Sequence edits to a minibinder against an ArsR family transcriptional regulator

The surface covered by the starting binder centred on one helix of the target, an ArsR family transcriptional regulator from Bacillota, and extended to a neighbouring helix and nearby strands. The binder was a helical protein of 69 residues. All structures were predicted, and every effect reported here rested on a computed assessment of the interface rather than a measurement.

Target sequence: MDSNLEFQENIAPELYAKFFHGLSNPTRFKIVQSLLEKEMNVTELMDELGLKQAQVSNQLACLKWCGYVSTRQEGKFIYYQIKDERVREILNLATQLVNDNAHHISQCIRM

Starting binder sequence: SIRDELLRMYETFKKELAAAAKKSAEAAQQVIDNFADEVDDRFPKLDQENLQLVMEMLEYGIPVFFAAQ

Below, target residues are labelled as such, and all others belong to the binder. From the binder's second helix, D33 hydrogen bonded to target N58, A36 and V39 lay against target A54, and D40 hydrogen bonded to the backbone of target Q53, A54 and Q55. From the third helix, L51, M55 and L58 covered a patch including target V42, S57 and A61, while Q48 met target K76 and F77.

With Q29E, I62W and F66D, the first variant was predicted to outperform the starting design by a wide margin. None of the replaced residues had held a steady target contact. E29 now formed a hydrogen bond with target H21 and a salt bridge with target R28. W62 hydrogen bonded to target N58 and lay across target A61, C62 and W65, while D66 paired with target K18 and hydrogen bonded to target W65. Complementary charges and added aromatic packing plausibly helped, although no edit was isolated. All were carried forward.

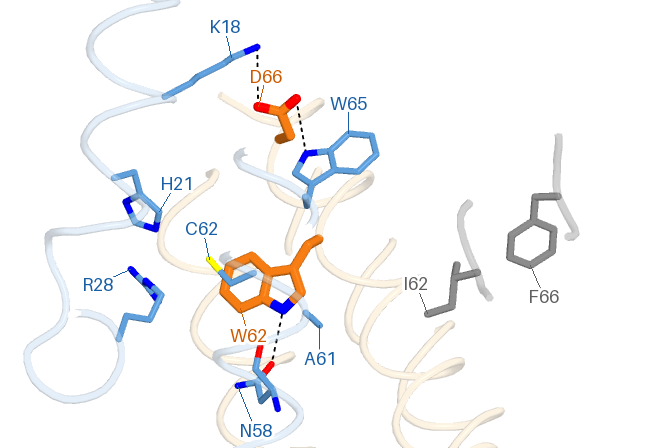
I62W and F66D near target K18, N58 and W65, with the old binder laid onto the new pose, old side chains in gray, new ones in orange and target residues in blue. In every panel, a dashed line is a polar contact in that particular model; a bond that most other predictions lack is treated as absent in the text.

Once E29D and L58A were made, the modelled interaction was severely undermined. The shorter D29 no longer reached target H21 or R28, and A58 gave up the leucine's packing against target S57 and N58. The binder also shifted on the target, perhaps because it had lost a central hydrophobic support.

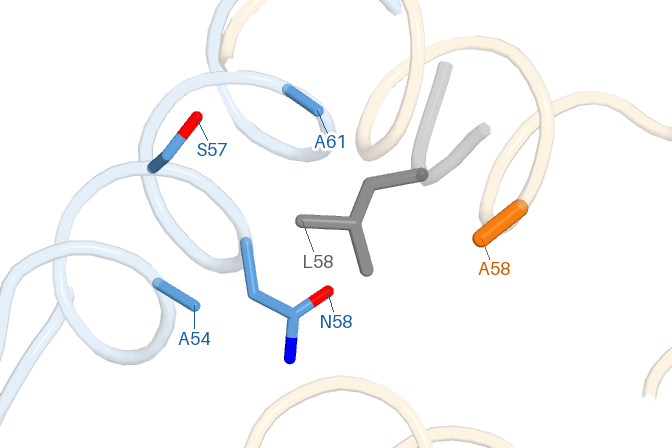
L58A beside target S57 and N58.

The binder was next changed by E29K and K45N, with no net effect on predicted binding. K29 lost the glutamate's bonds to target H21 and R28, while loop residue 45 only grazed target Q53 before and after. The E29 bonds therefore seemed dispensable, unless N45 compensated in some unseen way. Neither edit was kept.

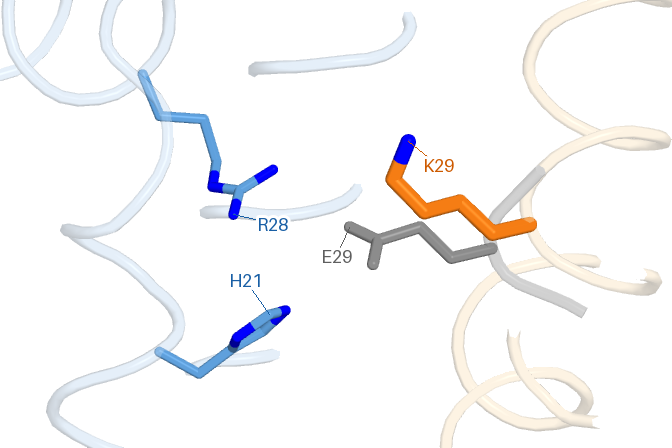
E29K with target H21 and R28.

With A36Y and M55Y, binding was expected to be much poorer. Y36 added target Q55 to the alanine's contacts. Y55 reached target L60, A61 and Y80, whereas M55 in the best design so far rested only on target S57. However, target N58 lost its hydrogen bond from D33 and its packing with W62, suggesting that the bulky rings disturbed the surrounding fit.

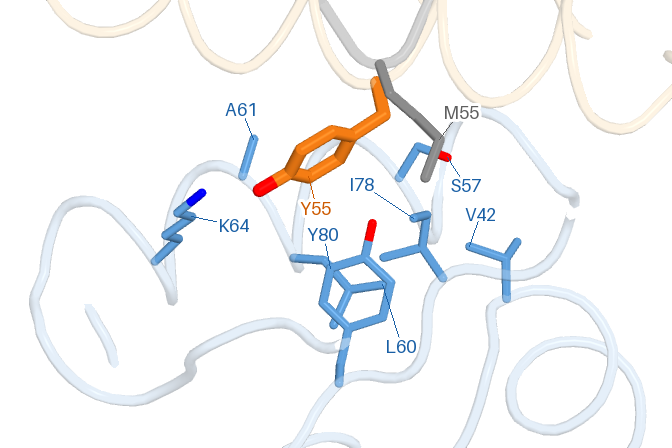
M55Y among target S57, L60, A61 and Y80.

A variant carrying Q48E and M55I was predicted to outperform the best design so far. E48 lay against target K76 and F77 as the glutamine had, and its charge may have suited the lysine. I55 traded the methionine's packing on target S57 for glancing contact with target V42, S57, I78 and Y80. The contacts did not clearly explain the gain. Both edits were retained.

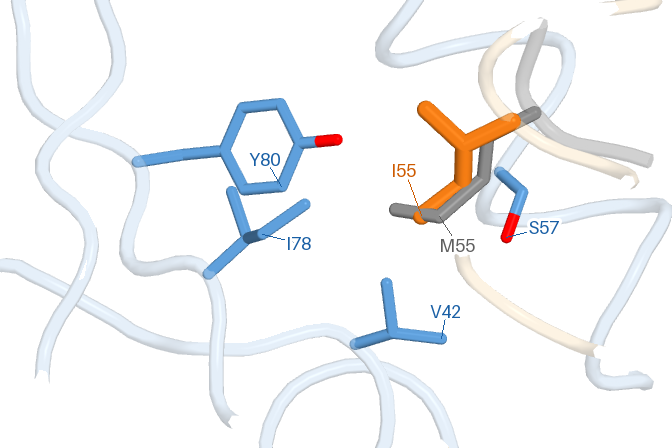
M55I among target V42, S57, I78 and Y80.

After L46N and L58S were introduced, the computed interaction was greatly weakened. Residue 46 kept its backbone hydrogen bond to target Q53, but S58 touched only target S57, where leucine had also covered target N58. As with alanine, a small side chain probably left this site underfilled, although the more polar loop may have contributed.

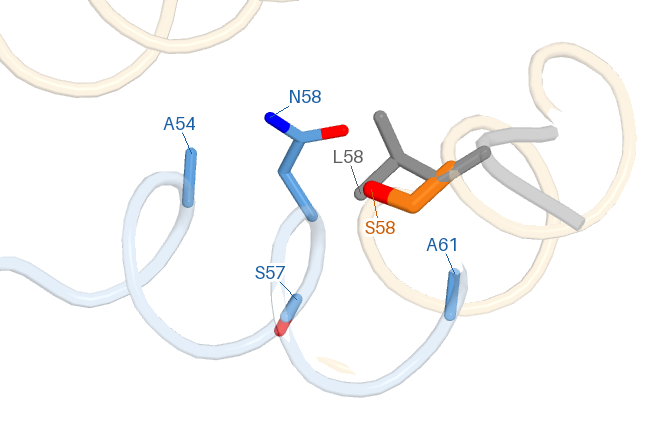
L58S near target A54, S57 and N58.

The edits A36F, D40L and P44N brought a large impairment of predicted binding. The variant could not be placed reliably on the target, so its contacts were unknown. Previously, A36 had sat against target A54 and N58, and P44 had skimmed target Q53. Leucine cannot reproduce the hydrogen bonds from the D40 side chain to the target backbone, and phenylalanine may have crowded the alanine's site.

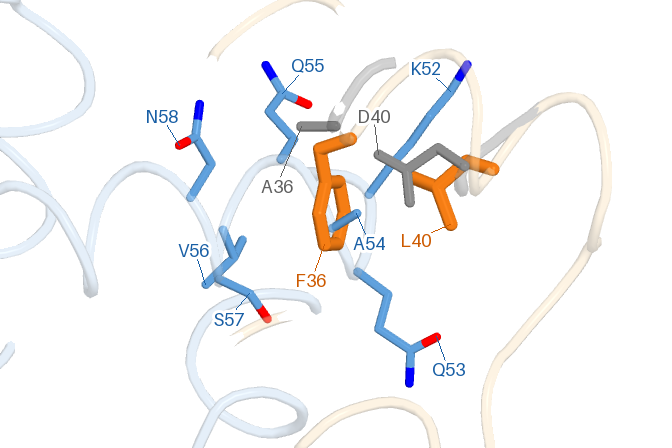
D40L and A36F near target K52 to N58, with the variant laid onto the earlier design's pose.

Given V31A and P63Q, binding was expected to be better. Residue 31 had no steady target contact in either form. Q63 gave up the proline's contact with target W65, which F65 now met, while W62 lost some contact with target N58. Removing a proline may have regularised the third helix, but the contacts alone did not account for the improvement. Both edits were carried forward.

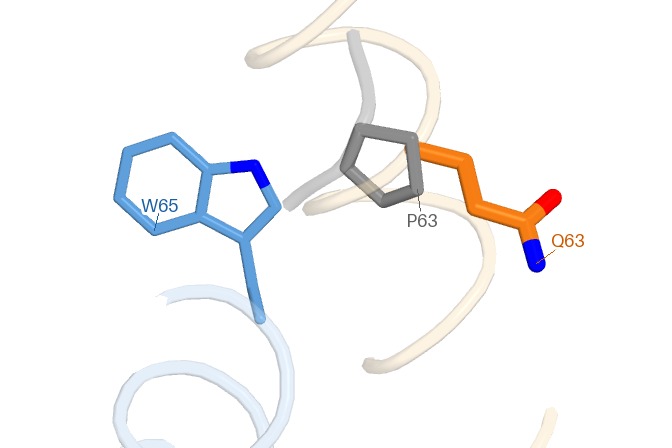
P63Q beside target W65.

Against a variant with E29H and L51I, the best design so far remained by far the better predicted binder. H29 lacked the bonds to target H21 and R28, whereas I51 still met target V42 and Q53. Further away, W62 and F65 came off target W65. Because the E29 bonds had earlier been lost without penalty, the altered branching at position 51 was a plausible cause.

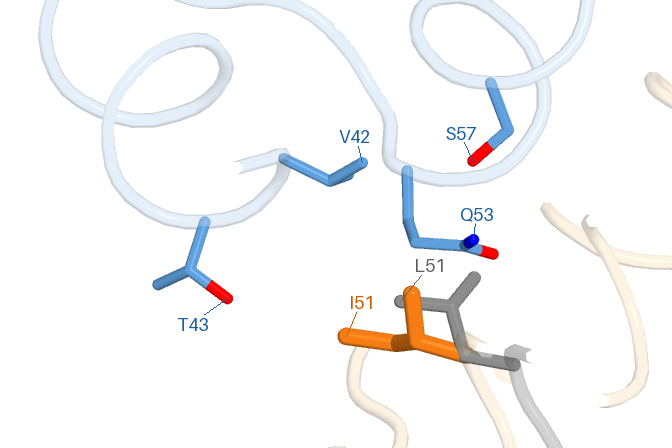
L51I near target V42 and Q53.

Once A19E and A25P were made, the modelled interaction was essentially preserved. These positions, in the first and second helices respectively, had no lasting contact with the target before or after, which probably explained the result. The edits were not adopted.

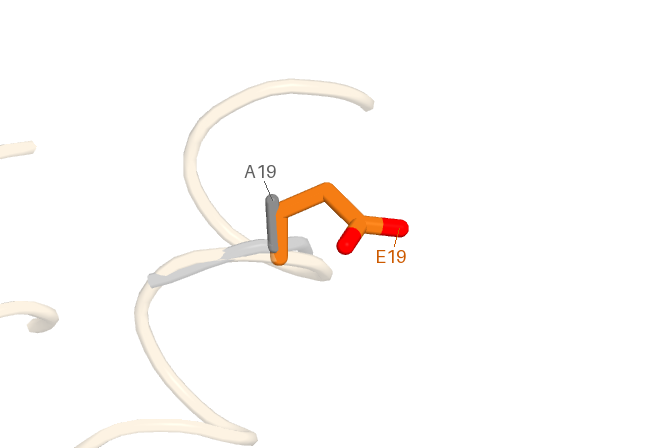
A19E, with no target residue close enough to be drawn.

The binder was then changed by E29D and A36K, and a large fall in predicted binding followed. D29 again failed to engage target H21 and R28. K36 extended beyond target A54 and N58 to target Q55, and the hydrogen bond from D33 to target N58 disappeared. The same loss had accompanied Y36, pointing to limited room at this position.

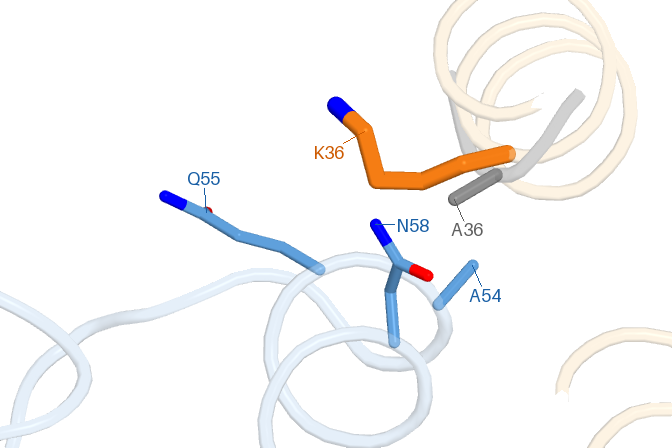
A36K with target A54, Q55 and N58.

With I32W, L46F and Q52S, binding was expected to be far poorer. W32 pressed more fully on target N58 than isoleucine had, but F46 lost the loop's backbone hydrogen bond to target Q53, and S52 lost the glutamine's contact with target I78. Polar contacts from D40, W62 and D66 also dropped out, so the added bulk may have unsettled the wider interface.

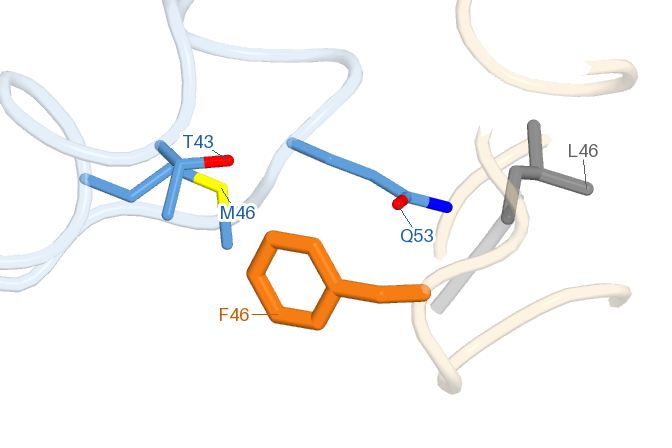
L46F near target T43, M46 and Q53.

The variant with I32L, D40E and L46A was predicted to fall short of the best design so far. Residue 32 still only brushed target N58, and A46 lost the backbone bond to target Q53. E40 bonded to the backbone of target Q53 and A54 but no longer to that of target Q55. Aspartate's shorter reach may better fit the backbone amides exposed at the start of this target helix.

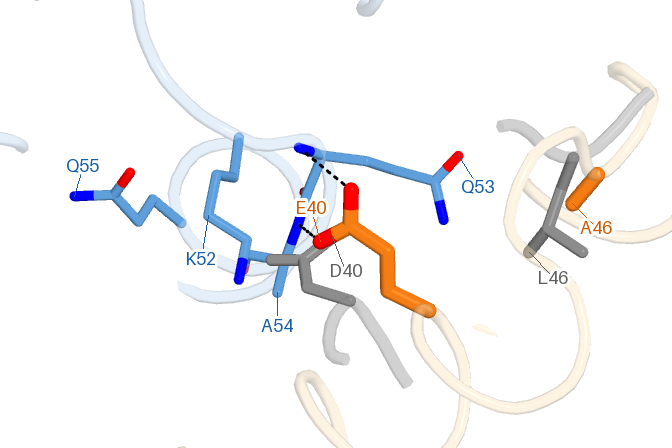
D40E and L46A beside target K52, Q53, A54 and Q55.

When E29Q, P44D and L51V were made, the computed interaction was sharply undermined. Q29 kept only a faint contact with target H21, and D44 lost the proline's light touch on target Q53. V51 still met target V42 and Q53, but F65 left target W65, as it had with I51. A side chain branched close to the backbone may have seated the third helix less well.

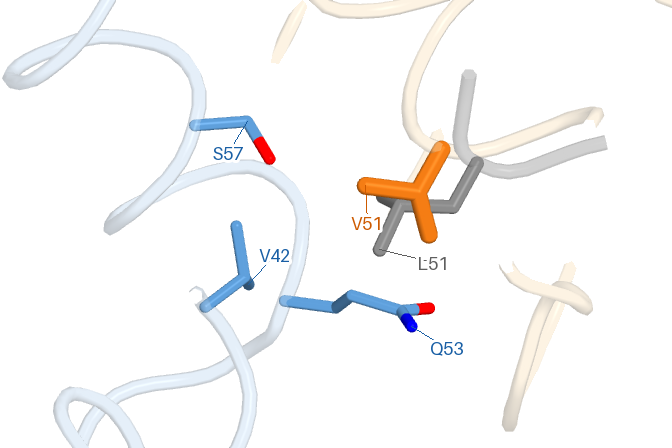
L51V among target V42, Q53 and S57.

Changing the binder by K45T and Q52E impaired predicted binding. Locally little altered, since residue 45 still grazed target Q53 and residue 52 still lay on target I78. Elsewhere, E29 lost its bonds and F65 moved from target W65 to target H21. A charge beside the nonpolar target I78 may have been unfavourable, but the contacts gave no firm explanation.

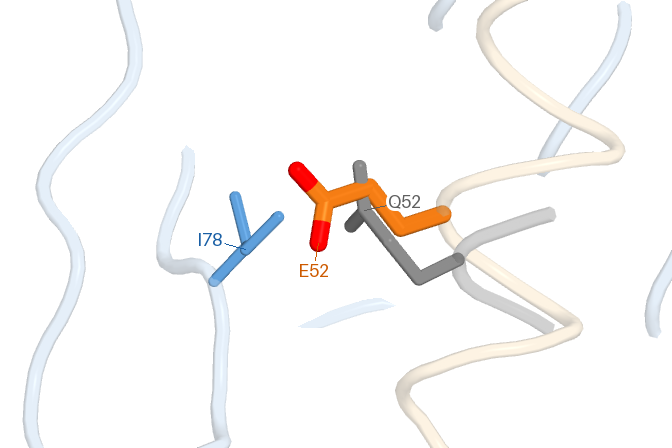
Q52E beside target I78.

With L46Y and F65V, binding was expected to be comparable. Y46 retained the backbone hydrogen bond to target Q53 and also packed against it, while V65 met target W65 as phenylalanine had. Both positions apparently allowed a change of size while these contacts survived. The edits were not kept.

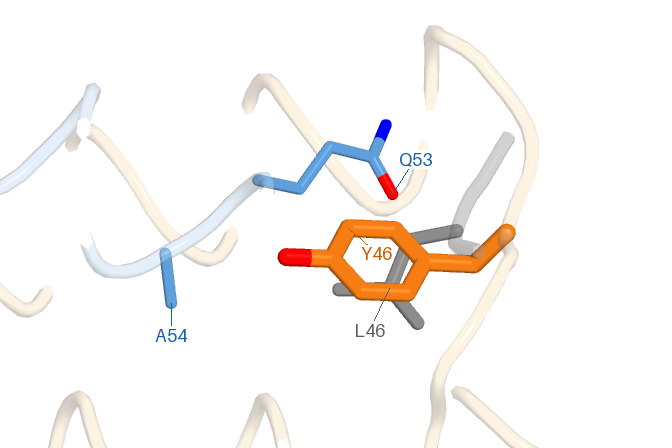
L46Y near target Q53 and A54.

Compared with a variant bearing D33L, K45P and D66T, the best design so far was the better modelled binder. L33 lost the hydrogen bond to target N58, and T66 lost both the salt bridge to target K18 and the hydrogen bond to target W65. Residue 45 stayed in marginal contact with target Q53. Removal of either aspartate could have explained the decline.

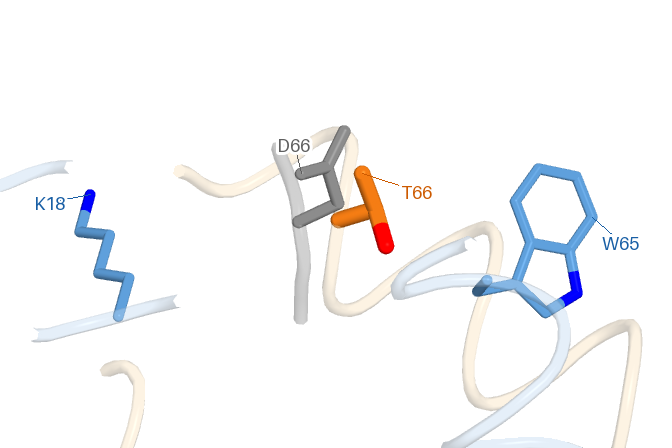
D66T with target K18 and W65.

Once A36L and L58I were made, the predicted interaction was much weaker. I58 kept the leucine's contacts with target S57 and N58, while L36 spread onto target Q55. D33 again lost its hydrogen bond to target N58, and E29 disengaged. This fitted crowding at position 36, although a cost from isoleucine could not be excluded.

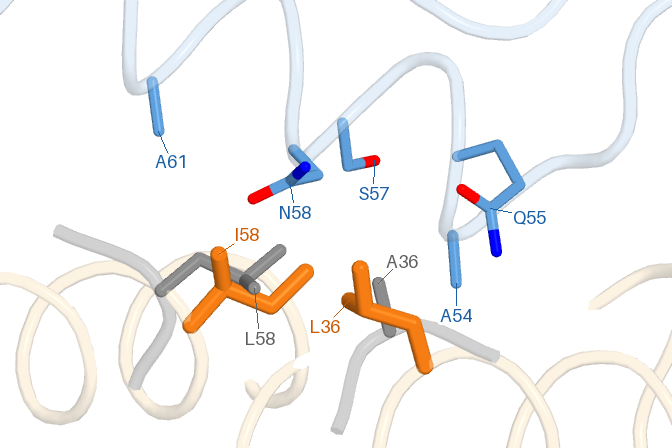
L58I and A36L near target A54, Q55, S57 and N58.

The best design overall carried Q29E, V31A, Q48E, M55I, I62W, P63Q and F66D, and was predicted to bind far better than the starting design, with a confidently modelled interface.

Final binder sequence: SIRDELLRMYETFKKELAAAAKKSAEAAEQAIDNFADEVDDRFPKLDEENLQLVIEMLEYGWQVFDAAQ

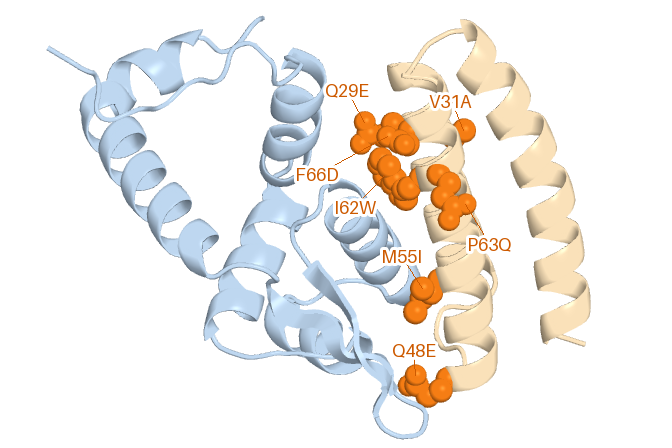
The whole final complex, with the target in pale blue, the binder in pale orange and side chains that differ from the start as orange spheres.

Because edits always came in groups, preferences at single positions remained inferences. At the centre, the predictions favoured aspartate at 40 for the backbone of target Q53 to Q55, aspartate at 33 for target N58, a small alanine at 36 against target A54, and leucines at 51 and 58 over target V42, Q53, S57 and N58. Around this core, they favoured tryptophan at 62 across target A61, C62 and W65, aspartate at 66 facing target K18, and glutamine at 52 on target I78. E48 with I55, and A31 with Q63, were favoured as pairs. Glutamate at 29 complemented target H21 and R28 but did not appear essential. The predictions argued against enlarging residue 36, replacing D40, shrinking or rebranching the central leucines, and adding bulk at the expense of existing hydrogen bonds.